A histidine on a helix of the Aeromicrobium polyketide cyclase sat in the middle of the site addressed here, alongside the target's N-terminal strand. The binder was a 65-residue minibinder. All structures were computed, and every effect came from comparing predicted interfaces, with nothing measured.

Target sequence: MLVDGYQIESSLDRERLWAELVALETISQWSALEECTSTDSPLLEPTSSYVCKHHNGLHGVDATVEVTDFEEAECLALRTATPIADLEEKLVLTDHLGGSLVTYSVDATSDSFGPSATVWLHRHVSFVCEKLEQFANRELT

Starting binder: RDRAVPSLVVDLDNGRFEGYNLADDIDVDAVRALFRQYLPEIRANAGDRDAQREIVLRFLAEVAR

Folding the sequences together gives this model.
Amino acid sequence: MLVDGYQIESSLDRERLWAELVALETISQWSALEECTSTDSPLLEPTSSYVCKHHNGLHGVDATVEVTDFEEAECLALRTATPIADLEEKLVLTDHLGGSLVTYSVDATSDSFGPSATVWLHRHVSFVCEKLEQFANRELT
Amino acid sequence: RDRAVPSLVVDLDNGRFEGYNLADDIDVDAVRALFRQYLPEIRANAGDRDAQREIVLRFLAEVAR
Repeated sequence: MLVDGYQIESSLDRERLWAELVALETISQWSALEECTSTDSPLLEPTSSYVCKHHNGLHGVDATVEVTDFEEAECLALRTATPIADLEEKLVLTDHLGGSLVTYSVDATSDSFGPSATVWLHRHVSFVCEKLEQFANRELT
Repeated sequence: RDRAVPSLVVDLDNGRFEGYNLADDIDVDAVRALFRQYLPEIRANAGDRDAQREIVLRFLAEVAR
């Protein structure tokens, strides 16, 4: 199992940031997920599953996404199954200096991980962290 | 820009980490010594991936300080 994490400061309070994070139409603005399909709701819901594309640096690959933790304004966790790896990603929101601190973590598991697996996860985290930082701080220029 | 983000990827199966884009002034030997302090707790939680993740996150947060 490979693990990585990153922390991001936002001027948005936890409730405002949460409202933006759970919107399916904007999920591609802060994550590696694209083209997520939902039949019932424009919002992420507890224990729900979605079919998405997962960005791997070049092309989206088919992915199944499950919401594994959903605590309003506190914690969002997603389990993403891809052909290469299973990812468990978590965002924990805490109060910080009138805004929020976002703690991002991921673990990755695969039967096909080789010597380059740490580079692969680093590239994934770099992609997500750049997007999440821009998304969480879009009002700071 | 794609490779500018600093990170420490922890490989729990091999009990090690890889650093990427770390600051030039980081004391890698101090980071390794700190990681070795966390290894007993990580190993004590074998089979509990959520507990192991939380231990790793504490290590990463201490490195970032």

The first design carried V9L and ranked worse than the start. V9, on the binder's first strand, had nestled against target D4, T118, L121 and H122. With leucine the binder could not be placed reliably, suggesting that this spot between strand and helix suited a shorter, β-branched side chain.

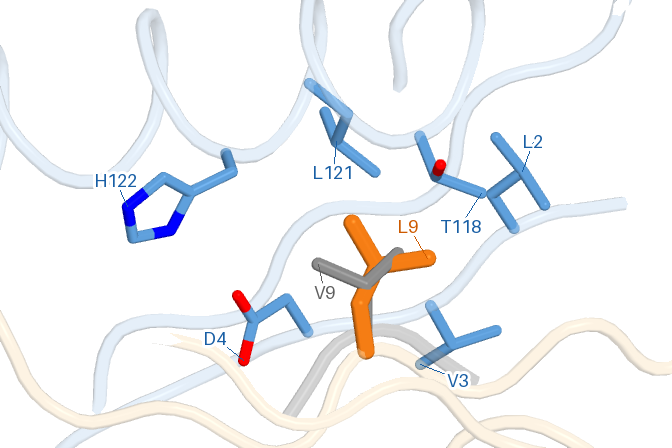
V9L near target D4, T118, L121 and H122, with the old side chain in gray, the new one in orange and target residues in blue. Only one of the repeated predictions is pictured each time, with dashes for its possible hydrogen bonds; some don't hold up in repeat predictions, and the text doesn't count them.

S7H, on the same strand, left predicted affinity about the same and was not kept. Histidine preserved serine's hydrogen bond to target H122 and added packing against target D4, H122 and V125. Binder V5 lost touch with target S126, however, and binder N21 lost its hydrogen bond to H122, so gains and losses may have cancelled.

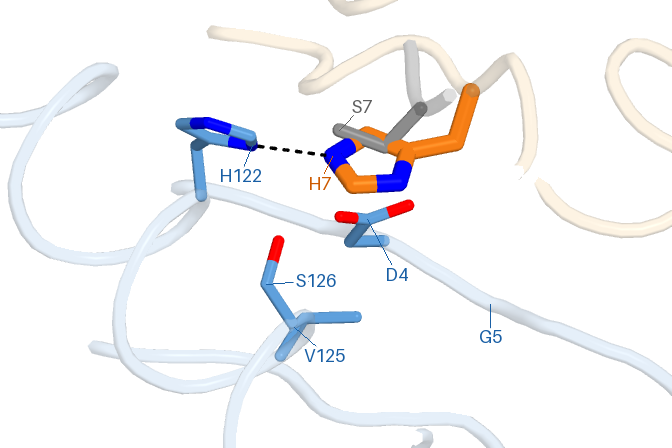
S7H beside target D4, H122 and V125.

Together, L8F and V9M were predicted to diminish binding sharply. Binder L8 had only grazed target V3 and D4, whereas its strand neighbour V9 was well packed. The variant had no dependable docking position. Crowding at position 9 would fit the leucine result, but neither mutation was tested alone.

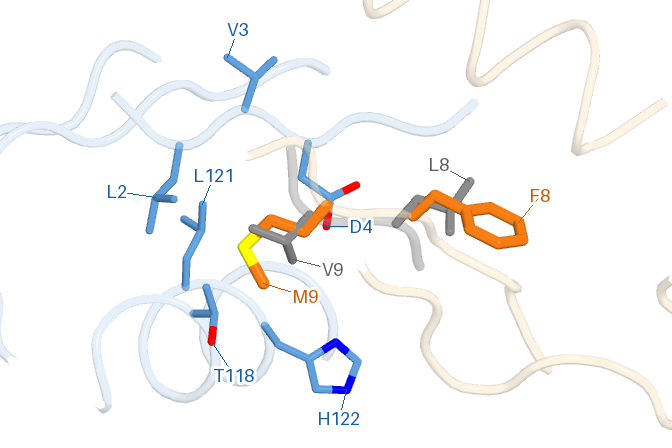
L8F and V9M with target V3, D4, T118, L121 and H122.

With Y20R, on the binder's second strand, predicted binding was weaker. Tyrosine had lain against target T118, V119 and H122, hydrogen bonding to T118 and the V119 backbone. Arginine yielded no trustworthy complex, perhaps because a flexible, charged chain replaced a flat ring poorly.

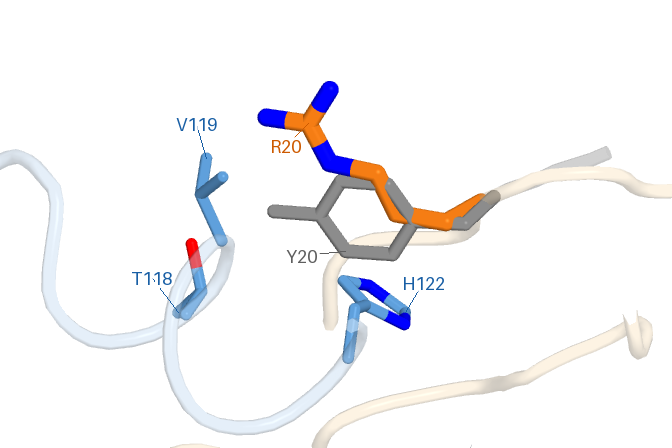
Y20R facing target T118, V119 and H122.

Predicted affinity decreased with S7K and R53L. Lysine gave up binder S7's hydrogen bond to target H122 and found no lasting partner. R53, on the binder's second helix, had formed a salt bridge with target D107 and a hydrogen bond to the E88 backbone, while leucine only packed against target V3 and S105. Either loss of polar pairing could have mattered.

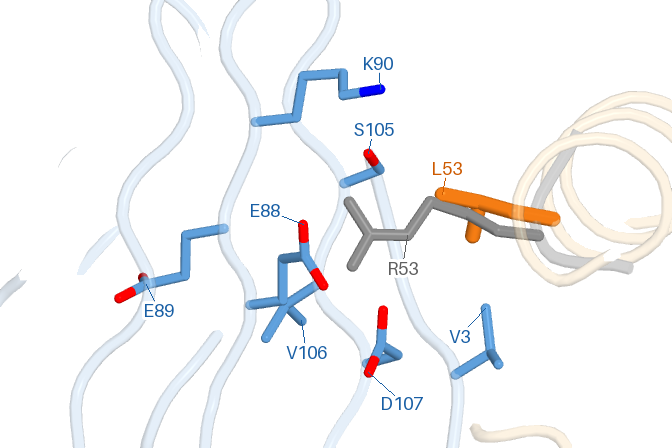
R53L among target V3, E88, S105 and D107.

The design combining L8W and V9I ranked worse than the start. Tryptophan stayed as peripheral as leucine, and isoleucine met the same target residues as valine. Binder E18 and R53 even gained hydrogen bonds to target T118 and S105, respectively, so the contacts did not explain the decline.

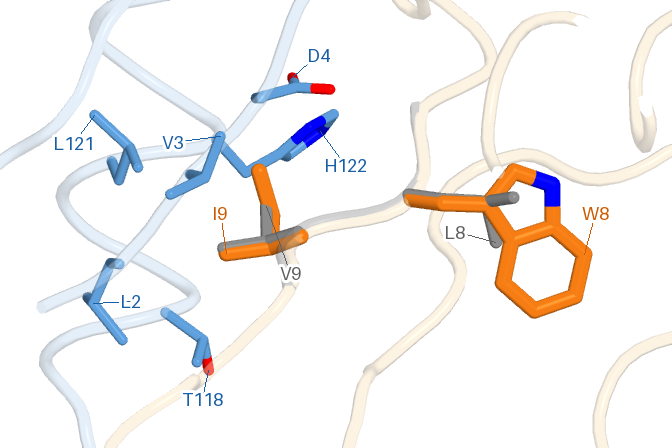
L8W and V9I near target V3, D4, T118, L121 and H122.

D11V made predicted affinity much lower. Binder D11, on the first strand, had rested against target L2, which might seem a good partner for valine, yet the variant could not be docked with confidence. That contact offered no clear reason for so large an effect.

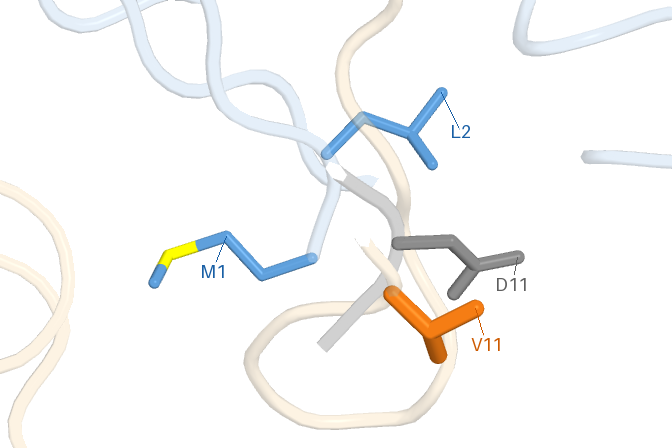
D11V laid onto the earlier design's pose, with target M1 and L2.

Pairing Y20L with R53E gave far weaker predicted binding, and no reliable arrangement emerged. The pair removed the ring that lay on the target helix and put a negative charge where arginine had faced target E88 and D107. Both were plausible costs, though their shares were unknown.

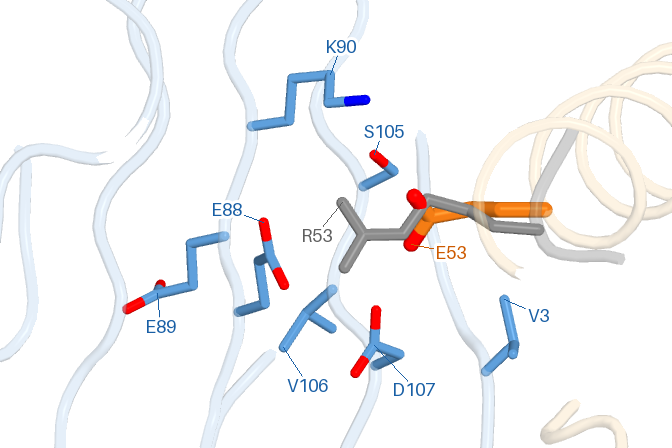
R53E near target E88, K90, S105 and D107.

V5I, in the binder's N-terminal loop, was predicted to boost binding. Valine had touched target S126, and isoleucine also reached target Y6 and V125, probably because its extra carbon covered more nonpolar surface. Binder L12 gained packing against target M1 as well. This became the best design so far, and I5 was carried forward.

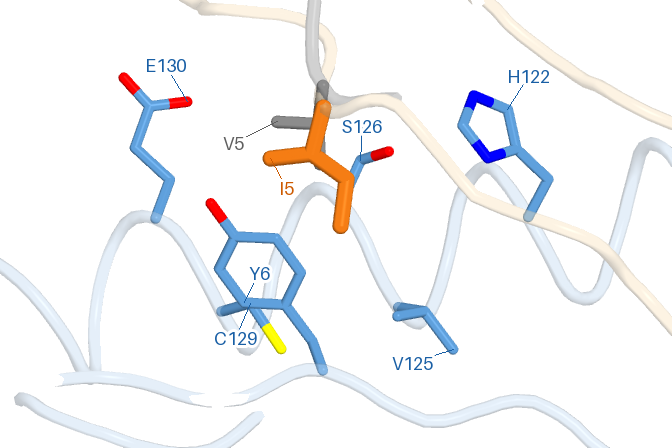
V5I beside target Y6, V125 and S126.

Adding Y20K and R49M to that design decreased predicted affinity steeply. In the parent, R49 on the binder's second helix had formed salt bridges with target E88 and D107, which neutral methionine could not make. The Y20 ring was gone too. The variant's placement was uncertain, and either loss may have contributed.

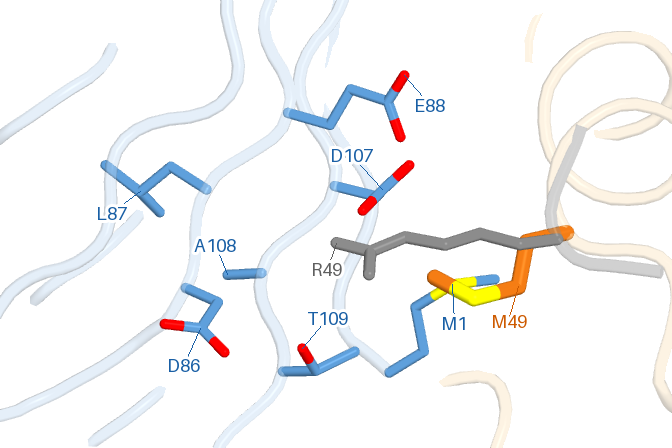
R49M with target M1, E88 and D107.

With L12V and L60Q, predicted affinity was higher. In the loop after the binder's first strand, valine kept the backbone hydrogen bond and packing with target M1 but lost the packing against V3. On the second helix, L60 had leaned on target D4, whereas glutamine merely brushed V3, D4 and G5. A polar residue may have suited that acidic neighbour, but the contacts showed no obvious gain. Both mutations entered the best design so far.

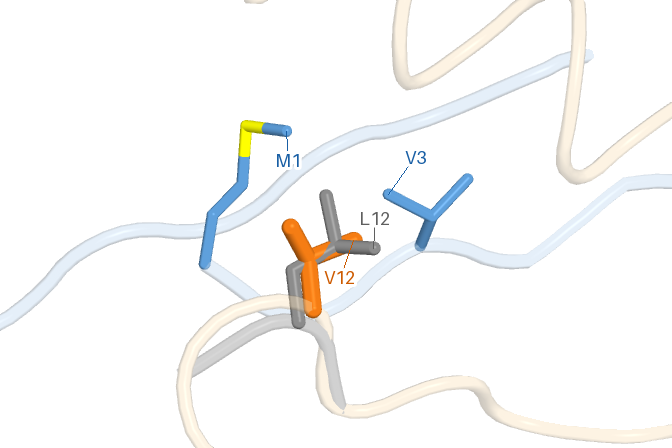
L12V next to target M1 and V3.

P6E ranked about level with that design and was not retained. Proline and glutamate alike only skimmed target Y6 from the binder's N-terminal loop, consistent with a position at the rim of the interface.

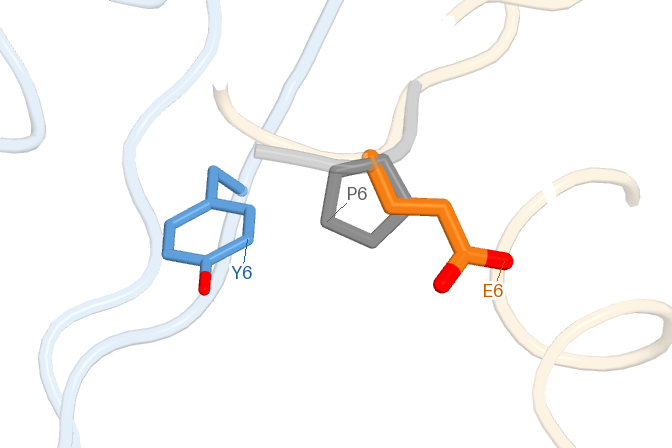
P6E alongside target Y6.

Predicted binding was essentially unchanged by Y20F. Phenylalanine kept the packing against target T118, V119 and H122 without tyrosine's hydrogen bonds, while binder E18 picked up a hydrogen bond to T118. The ring therefore seemed to matter more than the hydroxyl. Y20 stayed.

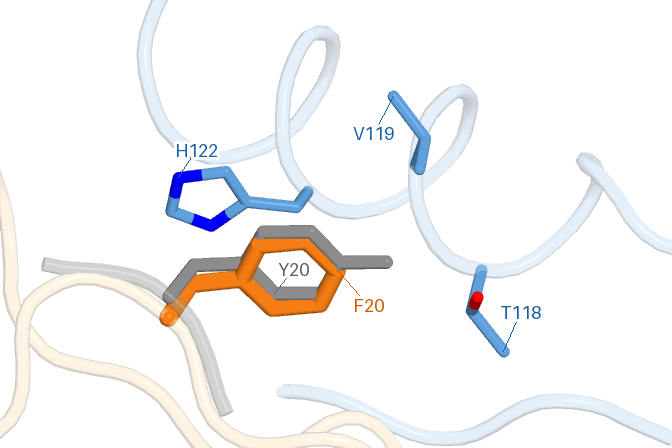
Y20F against target T118, V119 and H122.

The V9Q and E18D design ranked far worse than the best design so far. Glutamine hydrogen bonded to target D4 and the T118 backbone but lost valine's packing against H122. On the second strand, the shorter aspartate scarcely reached T118, which glutamate had touched. Binder Y20 also lost packing against target T118 and V119, and binder N21 its bond to H122. The new hydrogen bonds apparently could not offset a looser fit along the helix.

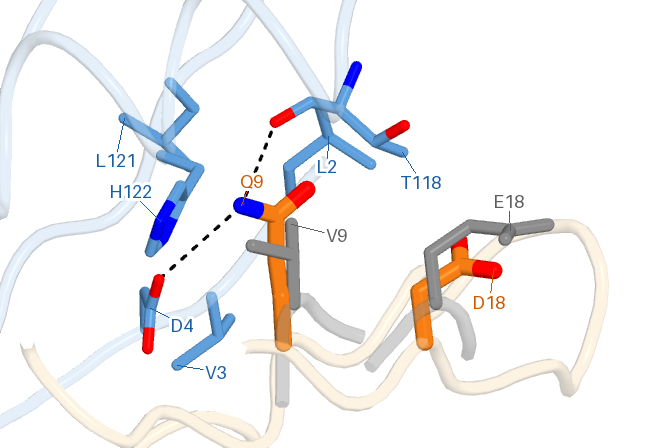
V9Q and E18D with target D4, T118, L121 and H122.

V10F was predicted to diminish binding greatly. Both residues made the same backbone hydrogen bond from the binder's first strand to target V3, so the contacts left the result unexplained. The larger ring may have disturbed the binder's own packing.

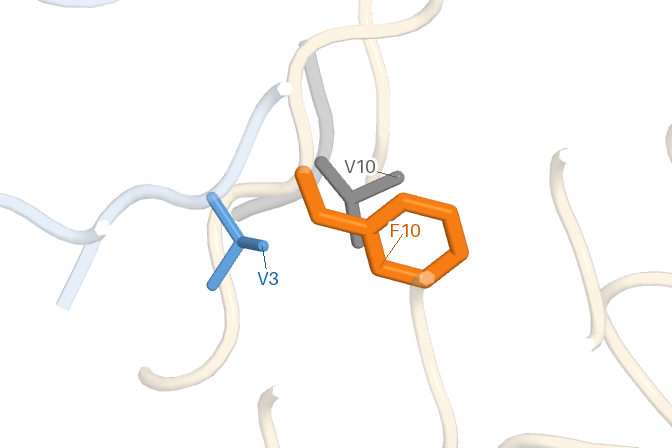
V10F opposite target V3.

P6Y with Q60S made little difference to predicted affinity, and neither was kept. The binder's new tyrosine, like proline, hardly met target Y6. Serine lost glutamine's faint contact with the target's first strand, while binder I5 gained packing against target C129.

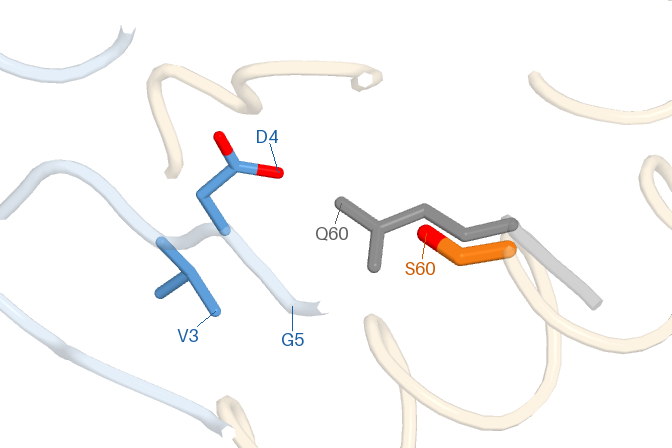
Q60S near target V3, D4 and G5.

Predicted affinity increased with D2R and A64F, and both were kept. In the binder's N-terminal loop, aspartate had grazed target E130, and arginine lightly touched E130 and Q134, so the charge reversal may have eased repulsion. Position 64, on the second helix, had no persistent target contact before or after. Elsewhere, binder I5 gained packing against target C129 and E130, and binder Q60 a hydrogen bond to the target G5 backbone. Neither mutation could be credited alone.

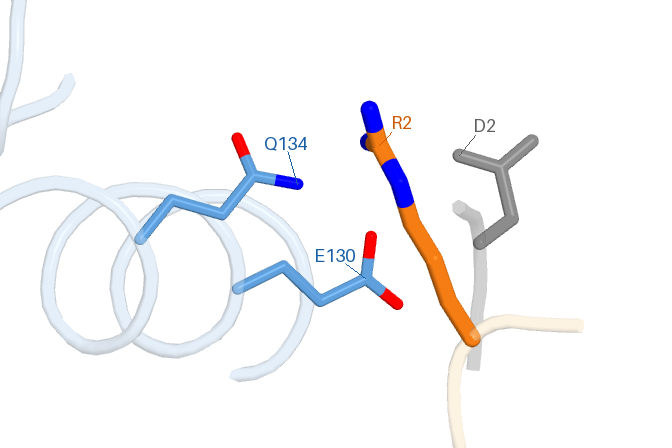
D2R beside target E130 and Q134.

That design was the best overall. It carried D2R, V5I, L12V, L60Q and A64F, ranked far better than the start, and had a confidently predicted interface.

Final binder: RRRAIPSLVVDVDNGRFEGYNLADDIDVDAVRALFRQYLPEIRANAGDRDAQREIVLRFQAEVFR

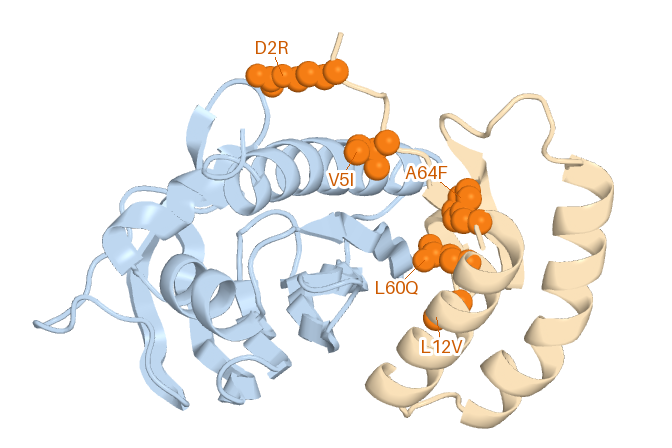
The whole final complex, with the target in pale blue, the binder in pale orange and side chains that differ from the start as orange spheres.

Against this target, the predictions favored a binder strand paired with the target's N-terminus, through backbone hydrogen bonds from binder positions 10 and 12 to target V3 and M1. Around target T118 and H122, they favored a compact valine at binder position 9 and an aromatic ring at 20, either tyrosine or phenylalanine. Isoleucine at binder position 5 extended the packing toward target Y6 and the helix around S126. Binder arginines 49 and 53 complemented the target's acidic E88 and D107, although they were only ever replaced alongside other mutations. The binder pairs V12 with Q60 and R2 with F64 were also preferred, while position 6 tolerated change and position 7 accepted histidine.

The binder changes to avoid, by these predictions, were larger or polar residues at 9, phenylalanine at 10, valine in place of D11, a nonaromatic residue at 20 and, less certainly, the loss of positive charge opposite the target's acidic patch.